# Editing a minibinder against an SdrD B-like domain

The starting design was a 64-residue minibinder that laid two strands and three helices against a mostly β-stranded surface of its target, an SdrD B-like domain protein from an uncultured archaeon.

Target sequence: MRSSRPKKAQEFEILSVPTPAGSSISGFKIKDLNKNGEWDAGEVGLPDWEIELRGIGVETRHIKMVTFTDATGAYRFDDLPAGKYLIKENLKKGFIPTSKPVIIIKLVKGEDSGNNNFTNRPIPSLIK

Starting design: EIHFVAVKFGGRIIIFPVRADEKTVEKLRKSPRMKRFKRRVEREPKLKALKVYREVRRIIKEIL

Predicted starting complex, target first:
């Protein structure tokens, strides 16, 4: 069916990217209940959360990637070159950050940087 | 010779939590399901990145 608003077709290509020596950045997206929980305060992961990684140093500035958290709230970017990176959670309606929504990481060659976590609290009122 | 799987989509590179060798990545690229999904993406300009991620991840899981 031809649309009267055919936008430029979205780019879609499967990429095969050689691993350049295996630095990684990983972490969790966590639902922050702020210790209001009696028994159920805890580390509940938030799935399907978009996490963006960008290189911000001279040697990484061409790098811009996204991924999504899994059912446990985990995310990871593998096979990164050494350098400086910025990692950002995407904001989602109905939640506010309770940690910094941006993390800056300097990776050394071969380093696996874990526990780069983002926490958000649900907002009870999408109802205004 | 380990490669990671990524998808270039709408000016973004979406990274999947999957490592595969080059042969496996090429198998993914040539898969009929992947080719069919590619045609869907090309004709649906409103398709969101999360939907693309989920569908591609499902295809990866079925092939691996």
């Amino acid at each position: 069916m031809r649309s009267s608003r055919p936008k430029k077709a979205q780019e879609f290509e499967i990429l095969s990217v050689p691993t350049p020596a295996g630095s990684s950045i990983s972490g969790f997206k966590i639902k922050d209940l702020n210790k209001n929980g009696e028994w159920d305060a805890g580390e509940v992961g938030l799935p399907d959360w978009e996490i963006e990684l960008r290189g911000i140093g001279v040697e990484t500035r061409h790098i811009k990637m996204v991924t999504f958290t899994d059912a446990t709230g985990a995310y990871r970017f593998d096979d990164l070159p050494a350098g400086k990176y910025l990692i950002k959670e995407n904001l989602k309606k109905g939640f506010i950050p309770t940690s910094k929504p941006v993390i800056i990481i300097k990776l050394v060659k071969g380093e696996d940087s874990g526990n780069n976590n983002f926490t958000n609290r649900p907002i009870p009122s999408l109802i205004k | 010779e380990i490669h990671f799987v990524a998808v270039k989509f709408g000016g973004r590179i979406i990274i999947f939590p999957v490592r595969a060798d080059e042969k496996t990545v090429e198998k993914l690229r040539k898969s009929p399901r992947m080719k069919r999904f590619k045609r869907r993406v090309e004709r649906e300009p409103k398709l969101k990145a999360l939907k693309v991620y989920r569908e591609v991840r499902r295809i990866i899981k079925e092939i691996l």

The binder's first strand paired through its backbone with target Glu13, Leu15 and Val17, and its second with target Val66. Binder Val7, Met34, Phe37, Lys38, Val41, Val52 and Val56 surrounded target Phe12, while Leu50 and Tyr53 of the third helix rested on target Phe68.

All structures and binding outcomes here were computed, not measured. Each design was made from the best one so far, called the parent, and compared with it.

## Design 1: I15P and K38R

I15P and K38R left the design a stronger predicted binder. In the second strand, Ile15 had touched target Met65 and Phe77 and made backbone hydrogen bonds to Val66 and Thr67. Proline, which has no amide hydrogen, kept only the Met65 contact, and binder Arg19 lost its salt bridge to target Asp78.

In the second helix, Arg38 still lay against target Phe12 and added a hydrogen bond to its backbone. That may have offset the losses, but neither edit was tested alone. Both were carried forward.

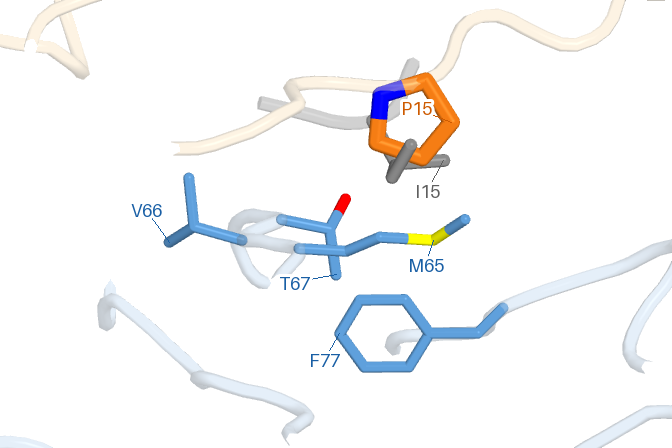
I15P, with the old side chain in gray, the new one in orange, and target Met65, Val66, Thr67 and Phe77 in blue. Throughout, dashed lines are the polar contacts of just the one model drawn; the text follows the consensus of the predictions, so the two can differ.

## Design 2: L50V

Against the parent, L50V was predicted to lose heavily on binding. Binder Leu50 had packed against target Asp48 and Phe68, whereas the variant could not be placed reliably on the target. Valine is shorter and β-branched, so it may have both fallen short of this patch and suited the third helix poorly. The edit was dropped.

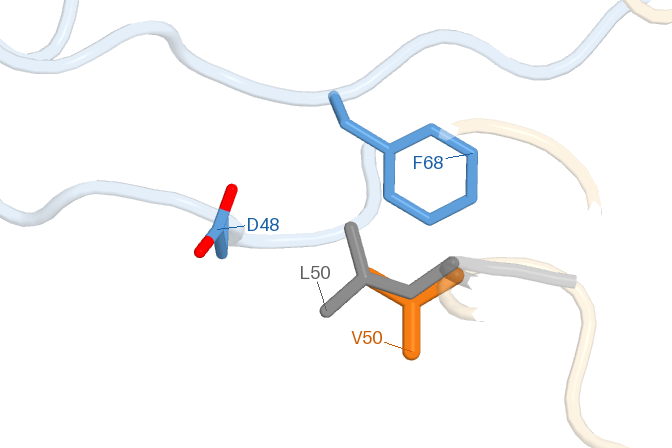
L50V beside target Asp48 and Phe68.

## Design 3: L50F

The modelled affinity conferred by L50F trailed that of the parent. Phenylalanine still reached target Asp48 and Phe68, but the salt bridge to Asp48 passed from binder Arg54 to Arg57, and binder Glu44 lost its backbone hydrogen bond to target Gln10. The larger ring probably shifted how the helix sat. Leucine stayed.

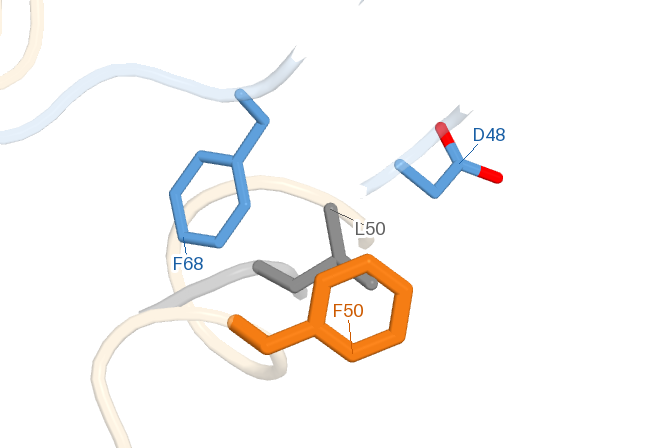
L50F beside target Asp48 and Phe68.

## Design 4: F4L, I14T and M34I

The predicted affinity of the F4L, I14T and M34I variant came out far behind the parent's. Binder Phe4 had covered target Val17, Thr19 and Asp79, binder Ile14 had grazed target Val66, and binder Met34 had touched target Phe12 and Ile14. With both strands and the second helix altered, no trustworthy arrangement emerged and no single edit could be blamed. None was kept.

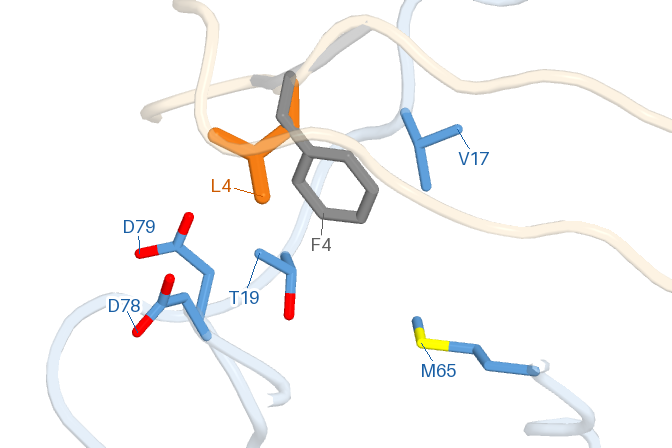
F4L, laid onto the parent's pose, with target Val17, Thr19, Met65, Asp78 and Asp79.

## Design 5: I13L

There was reason to expect that I13L made binding stronger. Like isoleucine, leucine in this second-strand position packed against target Met65 and paired with the backbone of target Lys64 and Val66. Elsewhere, binder Leu47 lost a hydrogen bond to target Gln10, so the contacts did not explain the gain. This design became the parent.

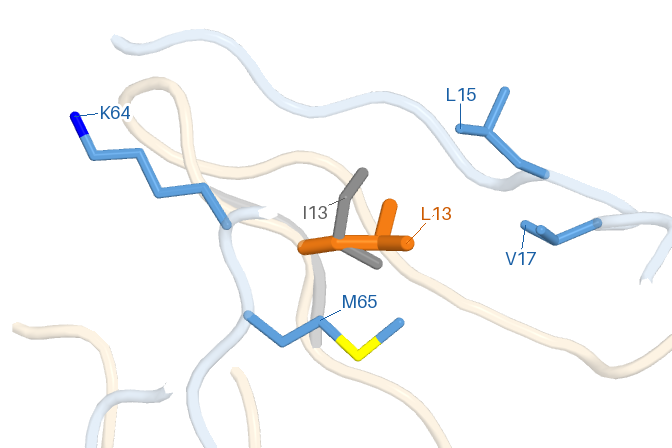
I13L among target Leu15, Val17, Lys64 and Met65.

## Design 6: F4A, A6Q and G10N

F4A, A6Q and G10N together produced a stronger modelled binder. In the first strand, Ala4 gave up the ring's packing on target Val17, Thr19 and Asp79, while the longer Gln6 now reached Val17. Both positions kept their backbone pairing.

In the following loop, Gly10 had only brushed target Glu11. Asn10, whose amide can donate and accept hydrogen bonds, bonded to target Gln10 and Glu11 through a mix of side-chain and backbone atoms. A better-secured loop was a plausible source of the gain, though no design isolated it. All three edits were kept.

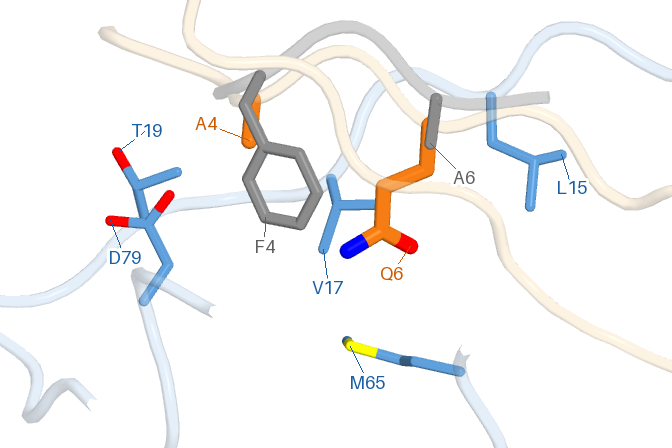
F4A and A6Q with target Leu15, Val17, Thr19, Met65 and Asp79.

## Design 7: H3Y, A4F and P15I

Against the parent, H3Y, A4F and P15I lost by a wide margin in predicted binding. Near the binder's N-terminus, Tyr3 packed against target Ser16, Val17 and Pro18 as histidine had, but lacked its hydrogen bond to Ser16. Binder Phe4 reached target Thr19, Asp78 and Asp79, and binder Ile15 recovered its original contacts, while binder Leu13 lost its pairing with target Lys64.

Restored contacts thus did not ensure a better design. The larger residues may have fitted poorly alongside the intervening edits. The parent was retained.

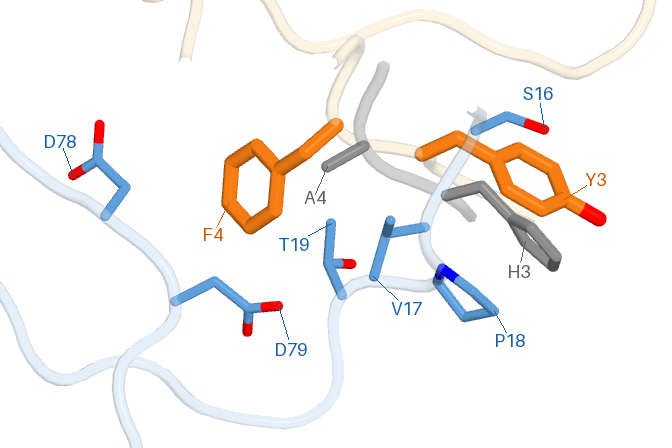
A4F and H3Y with target Ser16, Val17, Pro18, Thr19, Asp78 and Asp79.

## Design 8: I14V, L28M and R38Y

The computed affinity conferred by I14V, L28M and R38Y fell far short of the parent's. Binder Val14 still touched target Val66, and Met28 in the first helix skimmed target Ile14 as leucine had. Binder Tyr38 stayed against target Phe12 but lost arginine's hydrogen bond to its backbone.

Backbone hydrogen bonds from binder Ile2 to target Thr19 and from binder Asn10 to target Glu11 were also partly lost. This suggested a wider disturbance, which could not be traced to one edit. All three were discarded.

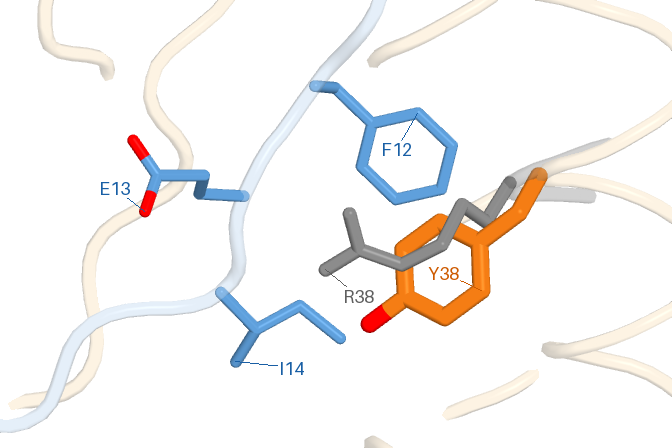
R38Y beside target Phe12, Glu13 and Ile14.

## Design 9: Y53L

Set against the parent, the Y53L variant came out far behind in predicted affinity. Binder Tyr53 had lain against target Phe68, and with leucine the complex had no dependable pose. This single edit suggested that the third helix needed the reach or flat face of the aromatic ring here. Tyrosine stayed.

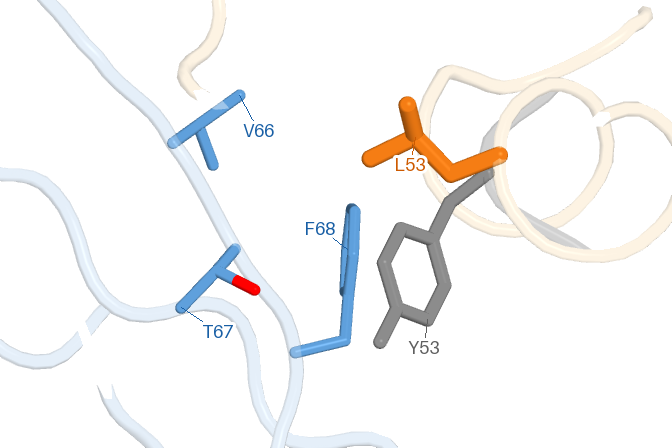
Y53L, laid onto the parent's pose, with target Val66, Thr67 and Phe68.

## Design 10: H3I and R19P

H3I and R19P were expected to make binding much weaker. Binder Ile3 still touched target Ser16 and Val17 but lost the Ser16 hydrogen bond and the Pro18 contact. Binder Pro19 could not replace arginine's salt bridge to target Asp79. Each edit took a polar interaction from a loop, and either or both may have mattered. Neither was kept.

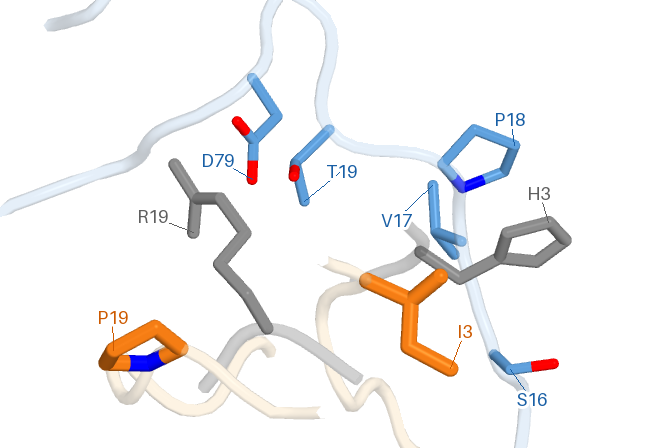
H3I and R19P with target Ser16, Val17, Pro18, Thr19 and Asp79.

## Design 11: L13I

L13I left the design about as good a predicted binder as its parent. Packing on target Met65 and pairing with target Lys64 and Val66 were unchanged. Because undoing the earlier edit cost little in this background, leucine's advantage appeared uncertain or dependent on context. Binder Leu13 remained.

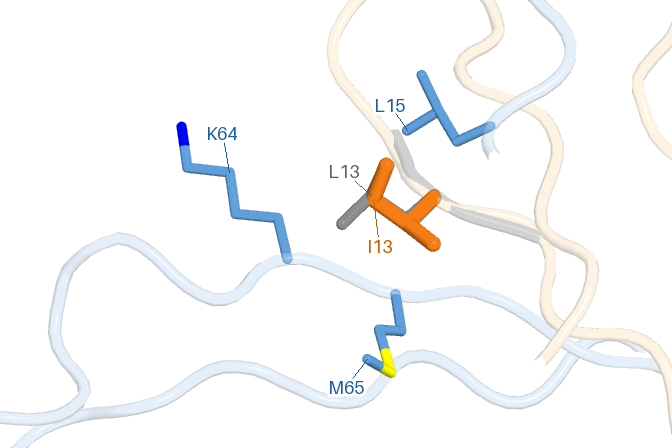
L13I among target Leu15, Lys64 and Met65.

## Design 12: I2L

Against the parent, I2L was predicted to win on binding. In the binder's N-terminal loop, Ile2 had made backbone hydrogen bonds to target Thr19, whereas Leu2 made no lasting contact with the target. The contacts offered no reason for the improvement. The edit was carried forward.

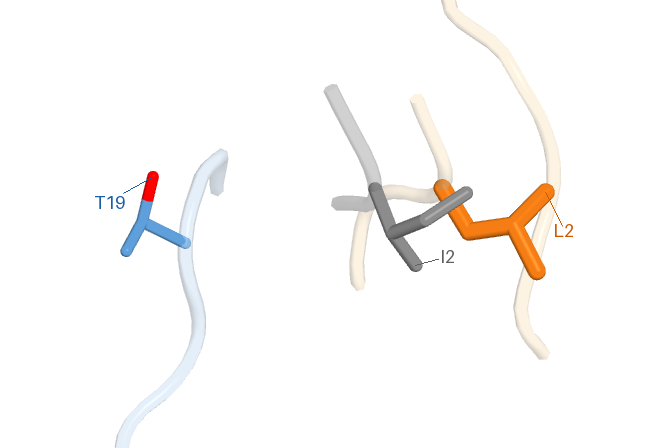
I2L near target Thr19.

## Design 13: E42N

The modelled affinity conferred by E42N roughly equalled the parent's. In the second helix, Glu42 had no consistent partner on the target, and Asn42 only grazed target Gln10. Removing a charge this peripheral apparently mattered little, and the parent stood.

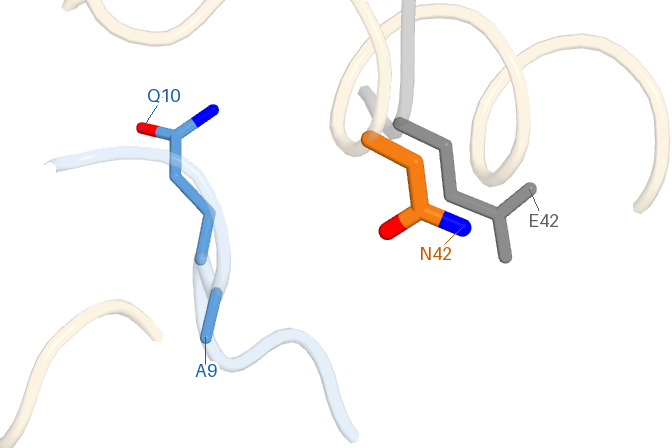
E42N near target Ala9 and Gln10.

## Design 14: Q6S and R12P

The predicted affinity of the Q6S and R12P variant came out behind the parent's. Binder Ser6 kept its pairing with target Leu15 but no longer reached Val17. In the second strand, Pro12 touched target Lys64, Met65 and Val66 but forfeited arginine's salt bridges to target Glu50 and Glu52. Binder Leu13 and Ile14 also lost their packing. Both lost charge pairing and looser strands may have contributed, and the edits were dropped.

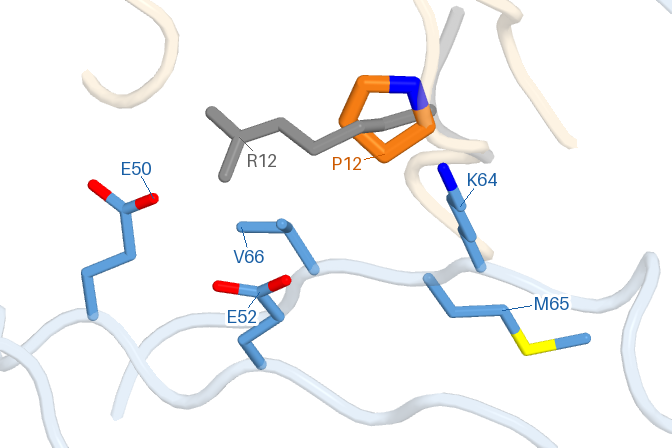
R12P with target Glu50, Glu52, Lys64, Met65 and Val66.

## Design 15: E1Q and R38M

There was reason to expect that E1Q and R38M made binding neither much stronger nor much weaker. Neither residue at binder position 1 engaged the target steadily. Binder Arg38 by now only packed against target Phe12, and methionine did the same, suggesting that a long, flexible chain sufficed without the charge. The parent was retained.

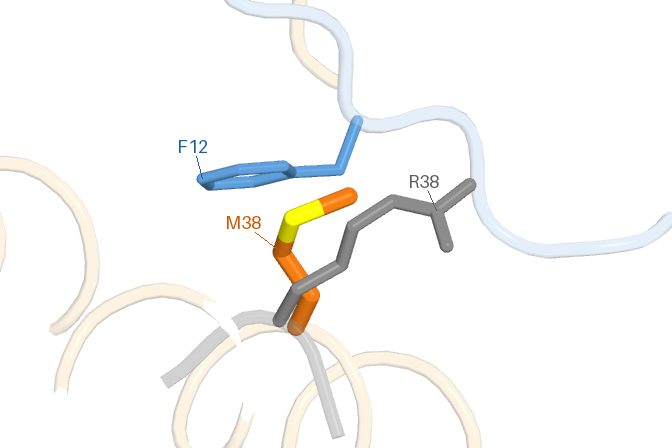
R38M beside target Phe12.

## Design 16: V25W and A49W

V25W and A49W left the design a far weaker predicted binder. In the first helix, Trp25 extended valine's contact with target Ser16 to target Ile14 and Leu15. In the third, Trp49 touched target Val66, whereas alanine had touched Phe68.

Other binder residues gained packing on target Ile14, but binder Arg12 lost its salt bridge to target Glu50 and binder Ile14 left target Val66. The bulky rings may have displaced the binder's strands. Neither edit was kept.

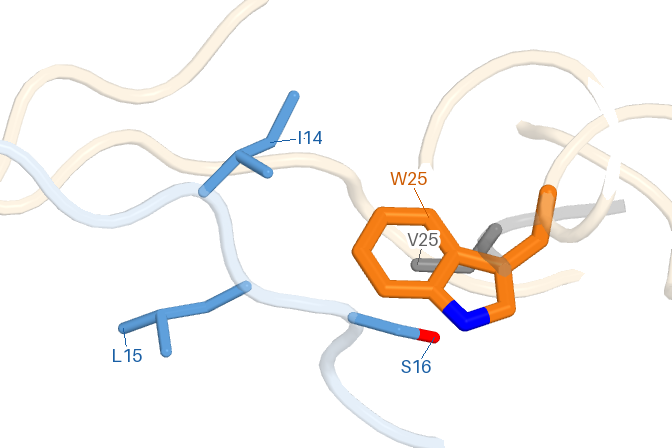
V25W beside target Ile14, Leu15 and Ser16.

## The final design

The best overall was design 12, which carried I2L, F4A, A6Q, G10N, I13L, I15P and K38R. It was predicted to bind far better than the starting design, and its interface was modelled with confidence.

Final sequence: ELHAVQVKFNGRLIPFPVRADEKTVEKLRKSPRMKRFRRRVEREPKLKALKVYREVRRIIKEIL

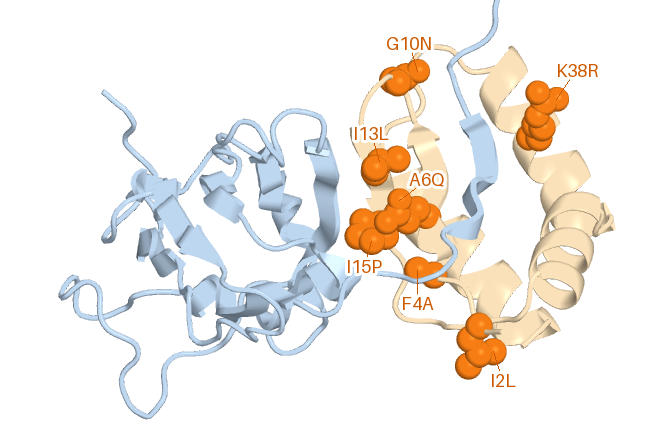
The whole final complex, with the target in pale blue, the binder in pale orange and side chains that differ from the start as orange spheres.

## What this target wanted from a binder

The predictions favored two binder strands paired with the target's backbone, along Glu11 to Val17 and Lys64 to Val66, with helices covering target Phe12 and Phe68. The clearest side-chain evidence came from single edits facing Phe68, where the binder did best with leucine at 50 and aromatic tyrosine at 53. Target Phe12 stayed in a largely hydrophobic cradle, in which binder position 38 accepted arginine or methionine.

On the less direct evidence of combined edits, the predictions favored binder His3 for target Ser16, Asn10 for target Gln10 and Glu11, Arg12 for target Glu50 and Glu52, and Arg19 for target Asp79. They also favored a small binder Ala4 beside a longer Gln6 that reached target Val17. Leucine was preferred at binder position 2, and less surely at 13, for reasons the contacts did not reveal.

The changes to avoid were a smaller or larger residue at binder position 50 and loss of the ring at 53, along with combinations that replaced the salt-bridging arginines with proline, removed His3, or put tryptophans at 25 and 49.